The target is the bacterial toxin RelE: MRCSLISKVKLGEFWERHSDAEDALRDWYNFASKANWKNLVEVQGRYPKAEAVGNFTVFNIKGNKYRLIADINYSRQTIFVKYILSHAEYNKENWKNDPYF

The starting antibody Fv, with its heavy chain (HC) and light chain (LC) each numbered sequentially: VH: QVQLVQSGAEVKKPGASVKVSCKGSGYTSTRRYIHWVRQAPGQRLEWIGEIDPKNGNTKYNQKFKGRVTLTVDISASTAYMELSSLRSEDTAVYYCARQGPQYGLRTLLIWGQGTLVTVSS VL: DVVMTQSPLSLPVTPGEPASISCRSSQSLVDSDGDNLLNWYLQKPGQSPQLLIYGASFRASGVPDRFSGSGSGTDFTLKISRVEAEDVGVYYCMQSLPTPFTFGQGTKVEIK

Predicted starting complex, target first:
């Protein structure tokens, strides 16, 4: 799957502020950028707790501490990282105001 | 706040060596490469090389073939650049720079203040 | 080595006016992910270089939004929408695709 340049920027900015997330987010990026996921079931093969919420796919990062919210286009084989949030920020659901939700 | 503080200006004769230090302050990390860049008076910036502080692995600009050595002392949070067989054209300001965090985008994000090395007979 | 060519090399500007700097590379700067490994730096008088733009178009943290980058492949542009007095200095493009990393000649921006 191709991750956008915007996704690389968001990852880098997040782990500069949250260094404890860097290893987990790098592992996610390395796997996702090389994956050929065709649907959510295949995503869940590697990330069993990944879930579809609206038009987005939500991943657990560093156990329960962070959430990565992605827009995955399976036909185009592209991923956009929309948000990377703490557990508390995720529960506020402001990310559901995204125009593409 | 991450800062890189470099050693002071040096005056050297042709054929000598110089060793410039670059100490991280406020935060030290073995996860980011340290780069060295120089700027001769009135000239463009010129990349010298890079070192991975975690394992000491280096890559050098072949222009400096055999004359430059990059090292790191992890316990002192200090990177070093040694340039040997100095020539007058090596007169320049030497900078260290820490690579940014963005995966695969290799940026020179945090720069030291620079060290003037003057080579004159 | 990849040759980086800037134009103009000198750019006198009136405060409040736009400025535009061109950078060309001798080969494509697109990596295997489709990203342009092109950075812009500003060296203010008497200071170390500072990163302005990376990935051709992304502003580094703390860089004002009057700075924008564009371009792809071999042709890149840095724009300043309204030049301020603090923007004076020498602007460099740098490629980071193959080593050695290489810089343009620099563009000196100054108030006229």

Every verdict on binding here is computed from predicted structures, and nothing is measured.

Q: The starting design has no reliably modelled position on RelE, so its contacts are unknown. What happens on mutating HC Pro101 to Asn?

A: The variant is a poorer predicted binder, and the start remains the running best. It cannot be placed reliably either, so contacts offer no explanation.

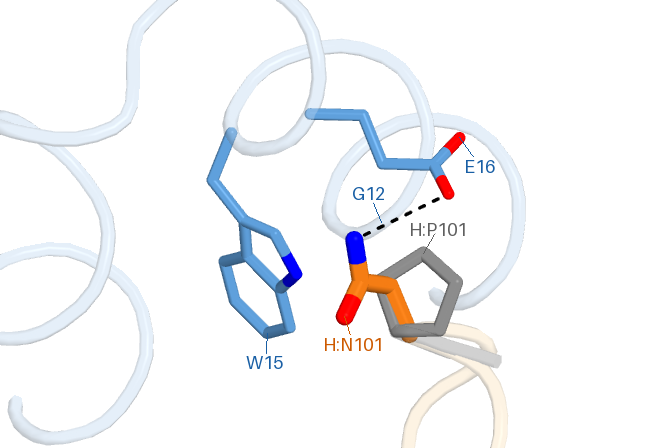
HC Pro101 to Asn, with the old side chain gray, the new one orange, and target Gly12, Trp15 and Glu16 blue. Dashes in these pictures mark polar contacts in a single prediction; the text follows the consensus of the predictions, so the two can differ.

Q: LC Phe58, in CDR-L2, likewise has no assignable contacts. How does LC Phe58 to Ile fare?

A: It is computed to be highly favorable and becomes the running best. The antibody now takes a definite position, with Ile58 against target Leu5 and Val9. A compact, branched side chain probably fits this hydrophobic helix surface better than a ring.

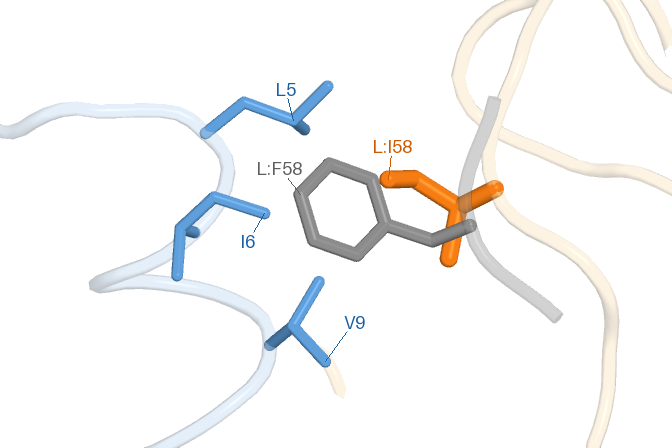
LC Phe58 to Ile, beside target Leu5, Ile6 and Val9.

Q: What does LC Ile58 to Asn do at this contact with target Leu5 and Val9?

A: It is expected to hurt badly, so Ile stays. The modelled placement becomes uncertain, plausibly because a polar amide gives up water without finding partners on these nonpolar side chains.

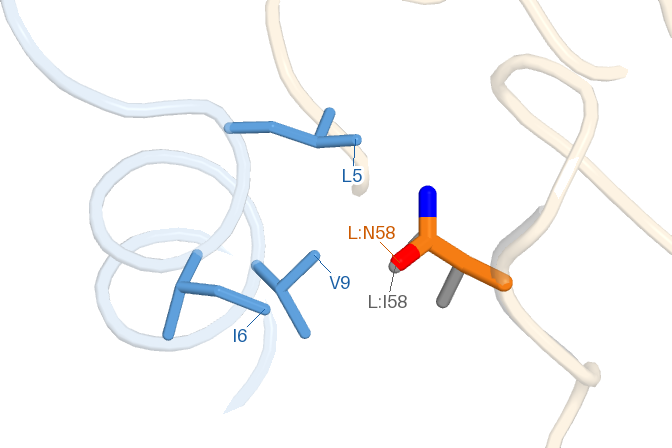
LC Ile58 to Asn, overlaid on the earlier design's pose, with target Leu5, Ile6 and Val9.

Q: HC Arg98, in CDR-H3, forms a salt bridge with target Glu16. What follows from HC Arg98 to Lys?

A: The mutation is predicted to be very damaging, and no dependable complex emerges. Since Lys keeps the charge, the reach and hydrogen-bonding geometry of Arg seem to matter too.

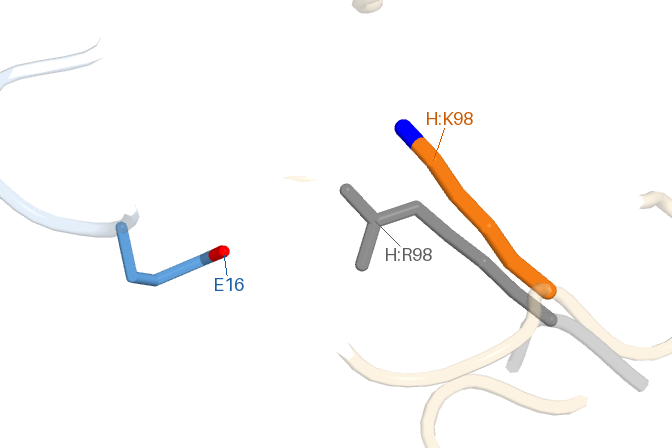
HC Arg98 to Lys, with target Glu16.

Q: HC Tyr103, in CDR-H3, rests against target Trp15, Arg26 and Tyr29 and hydrogen-bonds to Asn30. What about HC Tyr103 to Phe?

A: It is predicted to be tolerated, ranking about level, and the running best keeps Tyr. Phe retains the contacts with Trp15 and Tyr29 but loses Arg26 and Asn30, suggesting that the ring matters more than the hydroxyl.

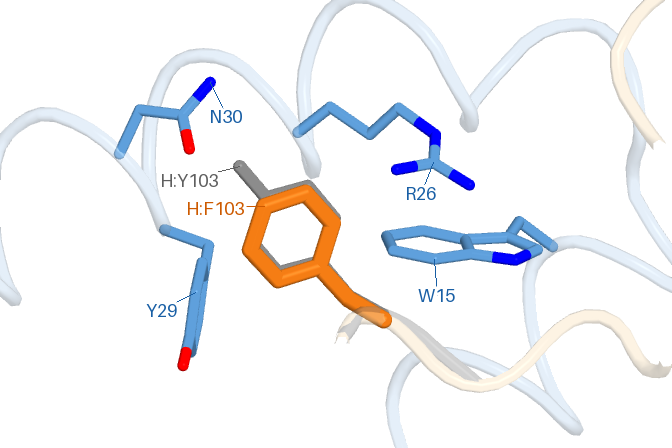
HC Tyr103 to Phe, among target Trp15, Arg26, Tyr29 and Asn30.

Q: This round mutates LC Ile58 to Tyr, where Ile meets target Leu5 and Val9. How does it compare?

A: It is a far poorer predicted binder, with no settled placement. Together with Phe and Asn, this suggests that the site prefers a side chain both nonpolar and modest in size.

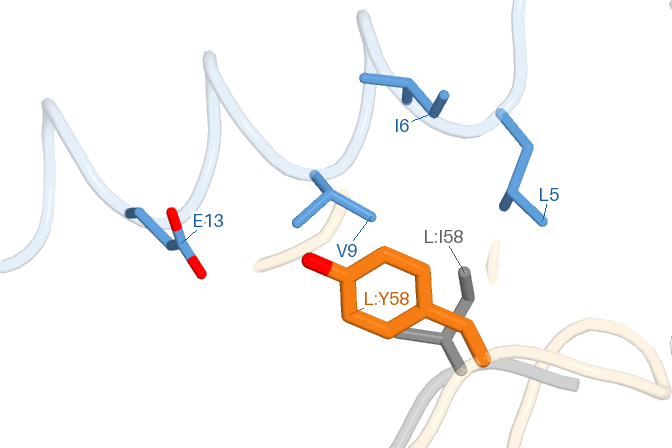
LC Ile58 to Tyr, near target Leu5, Ile6, Val9 and Glu13.

Q: HC Arg31, in CDR-H1, lies against target Glu22 and forms salt bridges with it and Asp23. What does HC Arg31 to Leu bring?

A: The change is computed to be strongly unfavorable, leaving the binding position unresolved. The likely cause is that Leu offers this acidic pair neither charge nor hydrogen bonds.

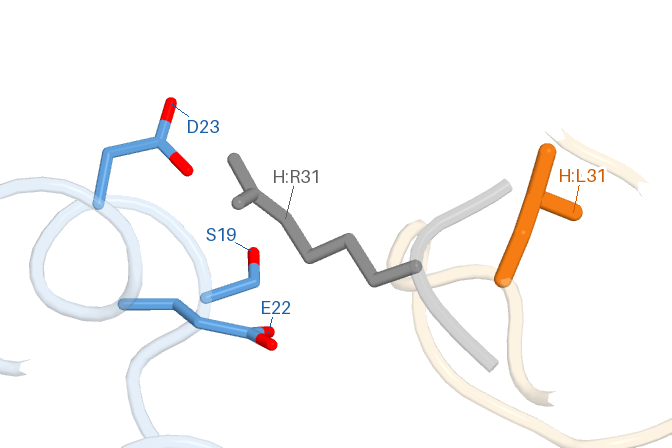
HC Arg31 to Leu, beside target Ser19, Glu22 and Asp23.

Q: Neighboring HC Arg32 forms salt bridges with target Glu16 and Glu22, while sitting near the target's positive Arg26. How does HC Arg32 to His turn out?

A: It is expected to hurt greatly, and the antibody is no longer placed with confidence. Shorter and mostly neutral, His probably cannot bridge both glutamates, a loss outweighing any relief from repulsion.

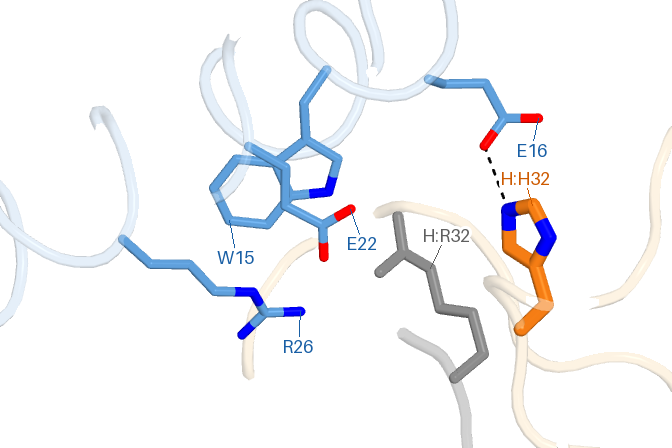
HC Arg32 to His, with target Trp15, Glu16, Glu22 and Arg26.

Q: HC Gly104, in CDR-H3, makes no consistent contact with RelE. What is the effect of HC Gly104 to Thr?

A: This mutation is predicted to be highly advantageous and joins LC Ile58 in the running best. Thr only grazes target Lys8 and Tyr29. However, HC Gln102 now meets target Val9 and Gly12 and hydrogen-bonds to the Val9 backbone, while LC Asp35 loses its contact with target Leu5. The benefit may be indirect, with Thr restricting a flexible loop to a shape that presents Gln102.

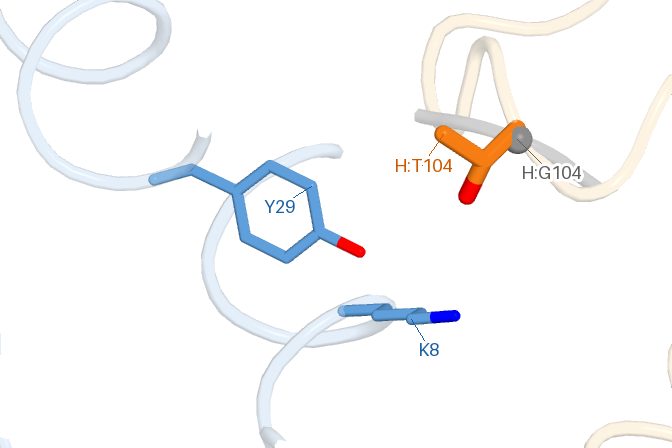
HC Gly104 to Thr, near target Lys8 and Tyr29.

Q: LC Asp33, in CDR-L1, lies against target Lys8, forms a salt bridge with it and hydrogen-bonds to target Tyr29. What comes of LC Asp33 to Ser?

A: The result is a much poorer predicted binder whose position is uncertain. Ser can hydrogen-bond, but presumably lacks the charge and reach to hold Lys8.

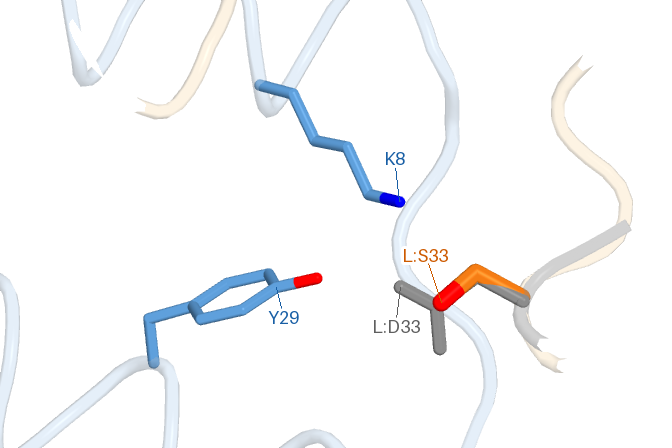
LC Asp33 to Ser, overlaid on the earlier design's pose, with target Lys8 and Tyr29.

Q: And LC Asp33 to Leu, at the same contacts with target Lys8 and Tyr29?

A: It too is computed to be very unfavorable, yielding no trustworthy complex. Neither a small polar residue nor a hydrophobic one replaces Asp, which points to its negative charge.

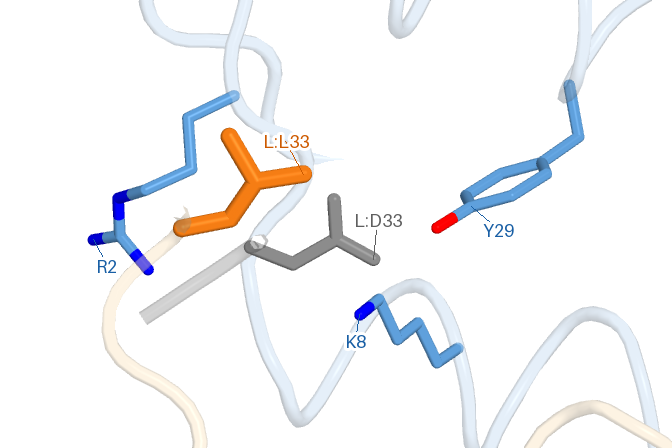
LC Asp33 to Leu, overlaid on the earlier design's pose, with target Arg2, Lys8 and Tyr29.

Q: HC Gln102 touches target Val9 and Gly12 and hydrogen-bonds to the Val9 backbone. Where does HC Gln102 to Val lead?

A: It is predicted to be severely damaging, and the placement becomes unreliable. A short, nonpolar side chain cannot supply that hydrogen bond, which may account for the drop.

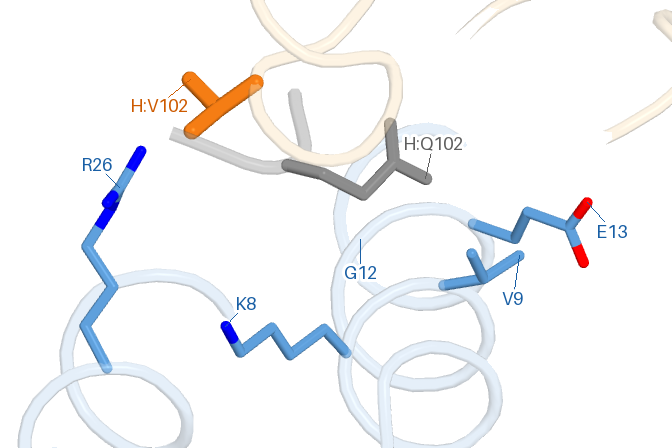
HC Gln102 to Val, among target Lys8, Val9, Gly12, Glu13 and Arg26.

Q: HC Ser29, in CDR-H1, has no lasting contact with the target. What does HC Ser29 to Phe do?

A: It is expected to help, and is carried forward with LC Ile58 and HC Thr104. Phe makes no lasting contact either, though LC Asp35 regains its contact with target Leu5. Phe might steady its own loop, but the contacts do not establish a cause.

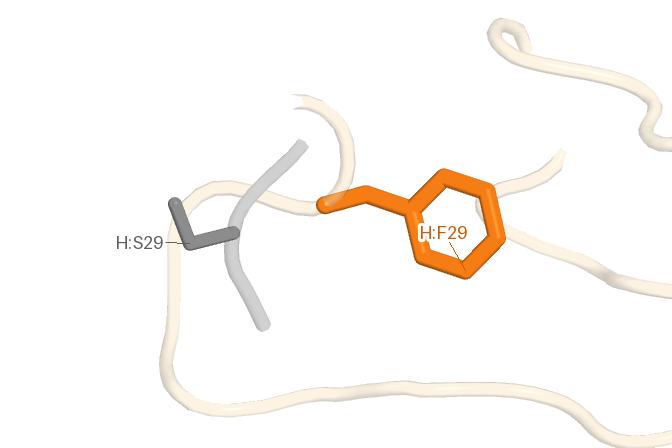
HC Ser29 to Phe, with no target residue close enough to draw.

Q: In the running best, HC Arg31 leans on target Glu22 and forms a salt bridge with Asp23. How does HC Arg31 to Trp fare?

A: It is computed to be unfavorable. Trp lies against target Ser19 instead, while HC Tyr103 loses target Tyr29 and LC Asp35 loses target Leu5. As with Leu, removing the positive charge beside an acidic patch is the probable cost.

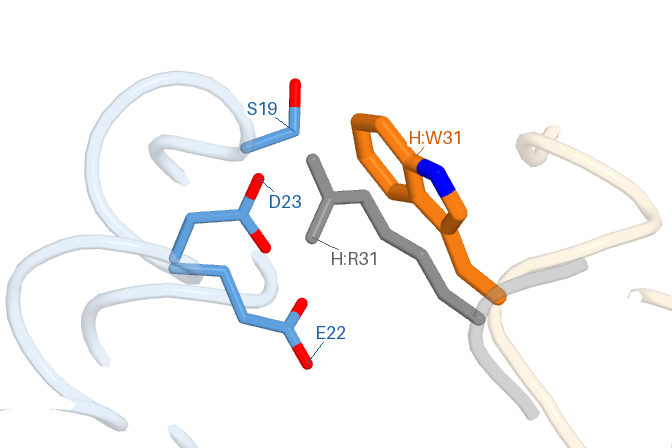
HC Arg31 to Trp, beside target Ser19, Glu22 and Asp23.

Q: HC Pro101, in CDR-H3, now sits against target Gly12 and Glu16, and its backbone hydrogen-bonds to target Trp15. What does HC Pro101 to Asn do in this round?

A: It is expected to hurt substantially. Asn keeps those contacts and adds a hydrogen bond to the Gly12 backbone, but packing is lost between HC Arg31 and target Glu22, and between HC Tyr103 and target Tyr29. The rigidity of Pro may organize the interface in a way an extra bond cannot replace.

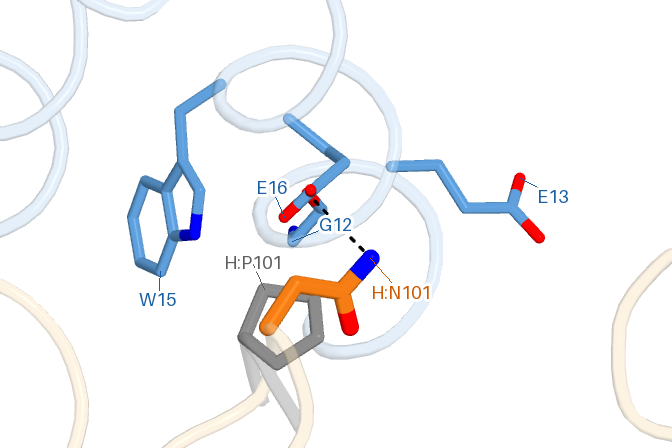
HC Pro101 to Asn, with target Gly12, Glu13, Trp15 and Glu16.

Q: HC Gln102 still meets target Val9 and Gly12 and bonds to the Val9 backbone. What happens with HC Gln102 to Arg?

A: The variant is a far poorer predicted binder, without a well-defined position. Arg can donate hydrogen bonds but is longer and charged. Taken with Val, this suggests that a neutral amide of the length of Gln suits the site.

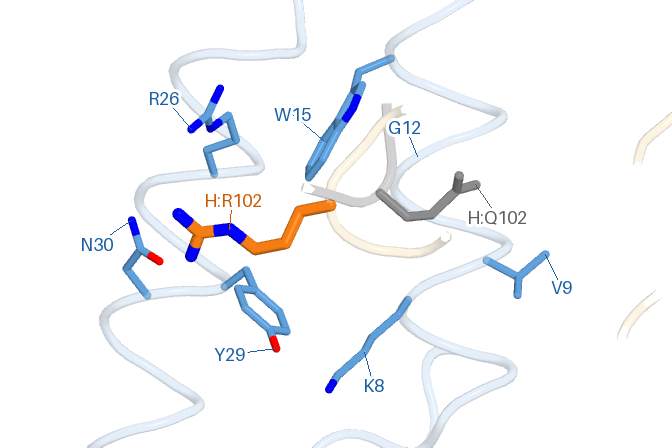
HC Gln102 to Arg, overlaid on the earlier design's pose, with target Lys8, Val9, Gly12, Trp15, Arg26, Tyr29 and Asn30.

The overall best combines LC Phe58 to Ile, HC Gly104 to Thr and HC Ser29 to Phe. It is a far better predicted binder than the start, with a confidently modelled interface.

Its sequence: VH: QVQLVQSGAEVKKPGASVKVSCKGSGYTFTRRYIHWVRQAPGQRLEWIGEIDPKNGNTKYNQKFKGRVTLTVDISASTAYMELSSLRSEDTAVYYCARQGPQYTLRTLLIWGQGTLVTVSS VL: DVVMTQSPLSLPVTPGEPASISCRSSQSLVDSDGDNLLNWYLQKPGQSPQLLIYGASIRASGVPDRFSGSGSGTDFTLKISRVEAEDVGVYYCMQSLPTPFTFGQGTKVEIK

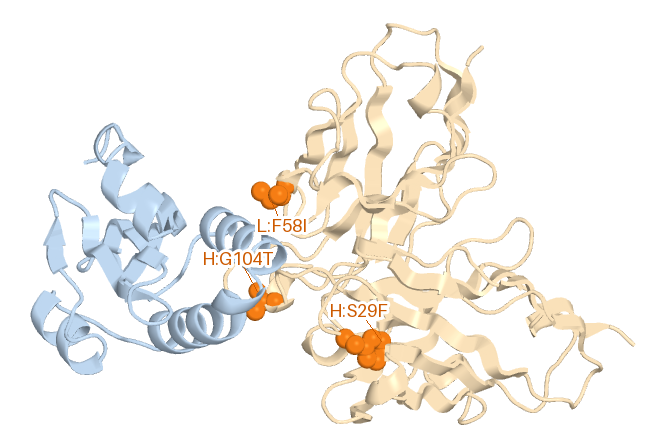
The final complex, with RelE pale blue, the antibody pale orange and the side chains that differ from the start as orange spheres.

The predictions favor a binder that matches the charges on RelE's helices: Arg at HC 31, 32 and 98 for target Glu16, Glu22 and Asp23, and Asp at LC 33 and 35 for target Lys8. They also favor compact, nonpolar Ile at LC 58 against target Leu5 and Val9, with LC Tyr54 also touching Val9.

In CDR-H3, they favor Pro at HC 101, Gln at 102 to reach the target backbone, and an aromatic ring at 103 for target Trp15 and Tyr29, while HC Leu105 covers target Leu5 and Lys8. HC Thr104 and Phe29 appear to help indirectly. The changes to avoid are neutralizing the salt bridges, shortening HC Arg98 to Lys, placing a ring or an amide at LC 58, and replacing HC Pro101 or Gln102.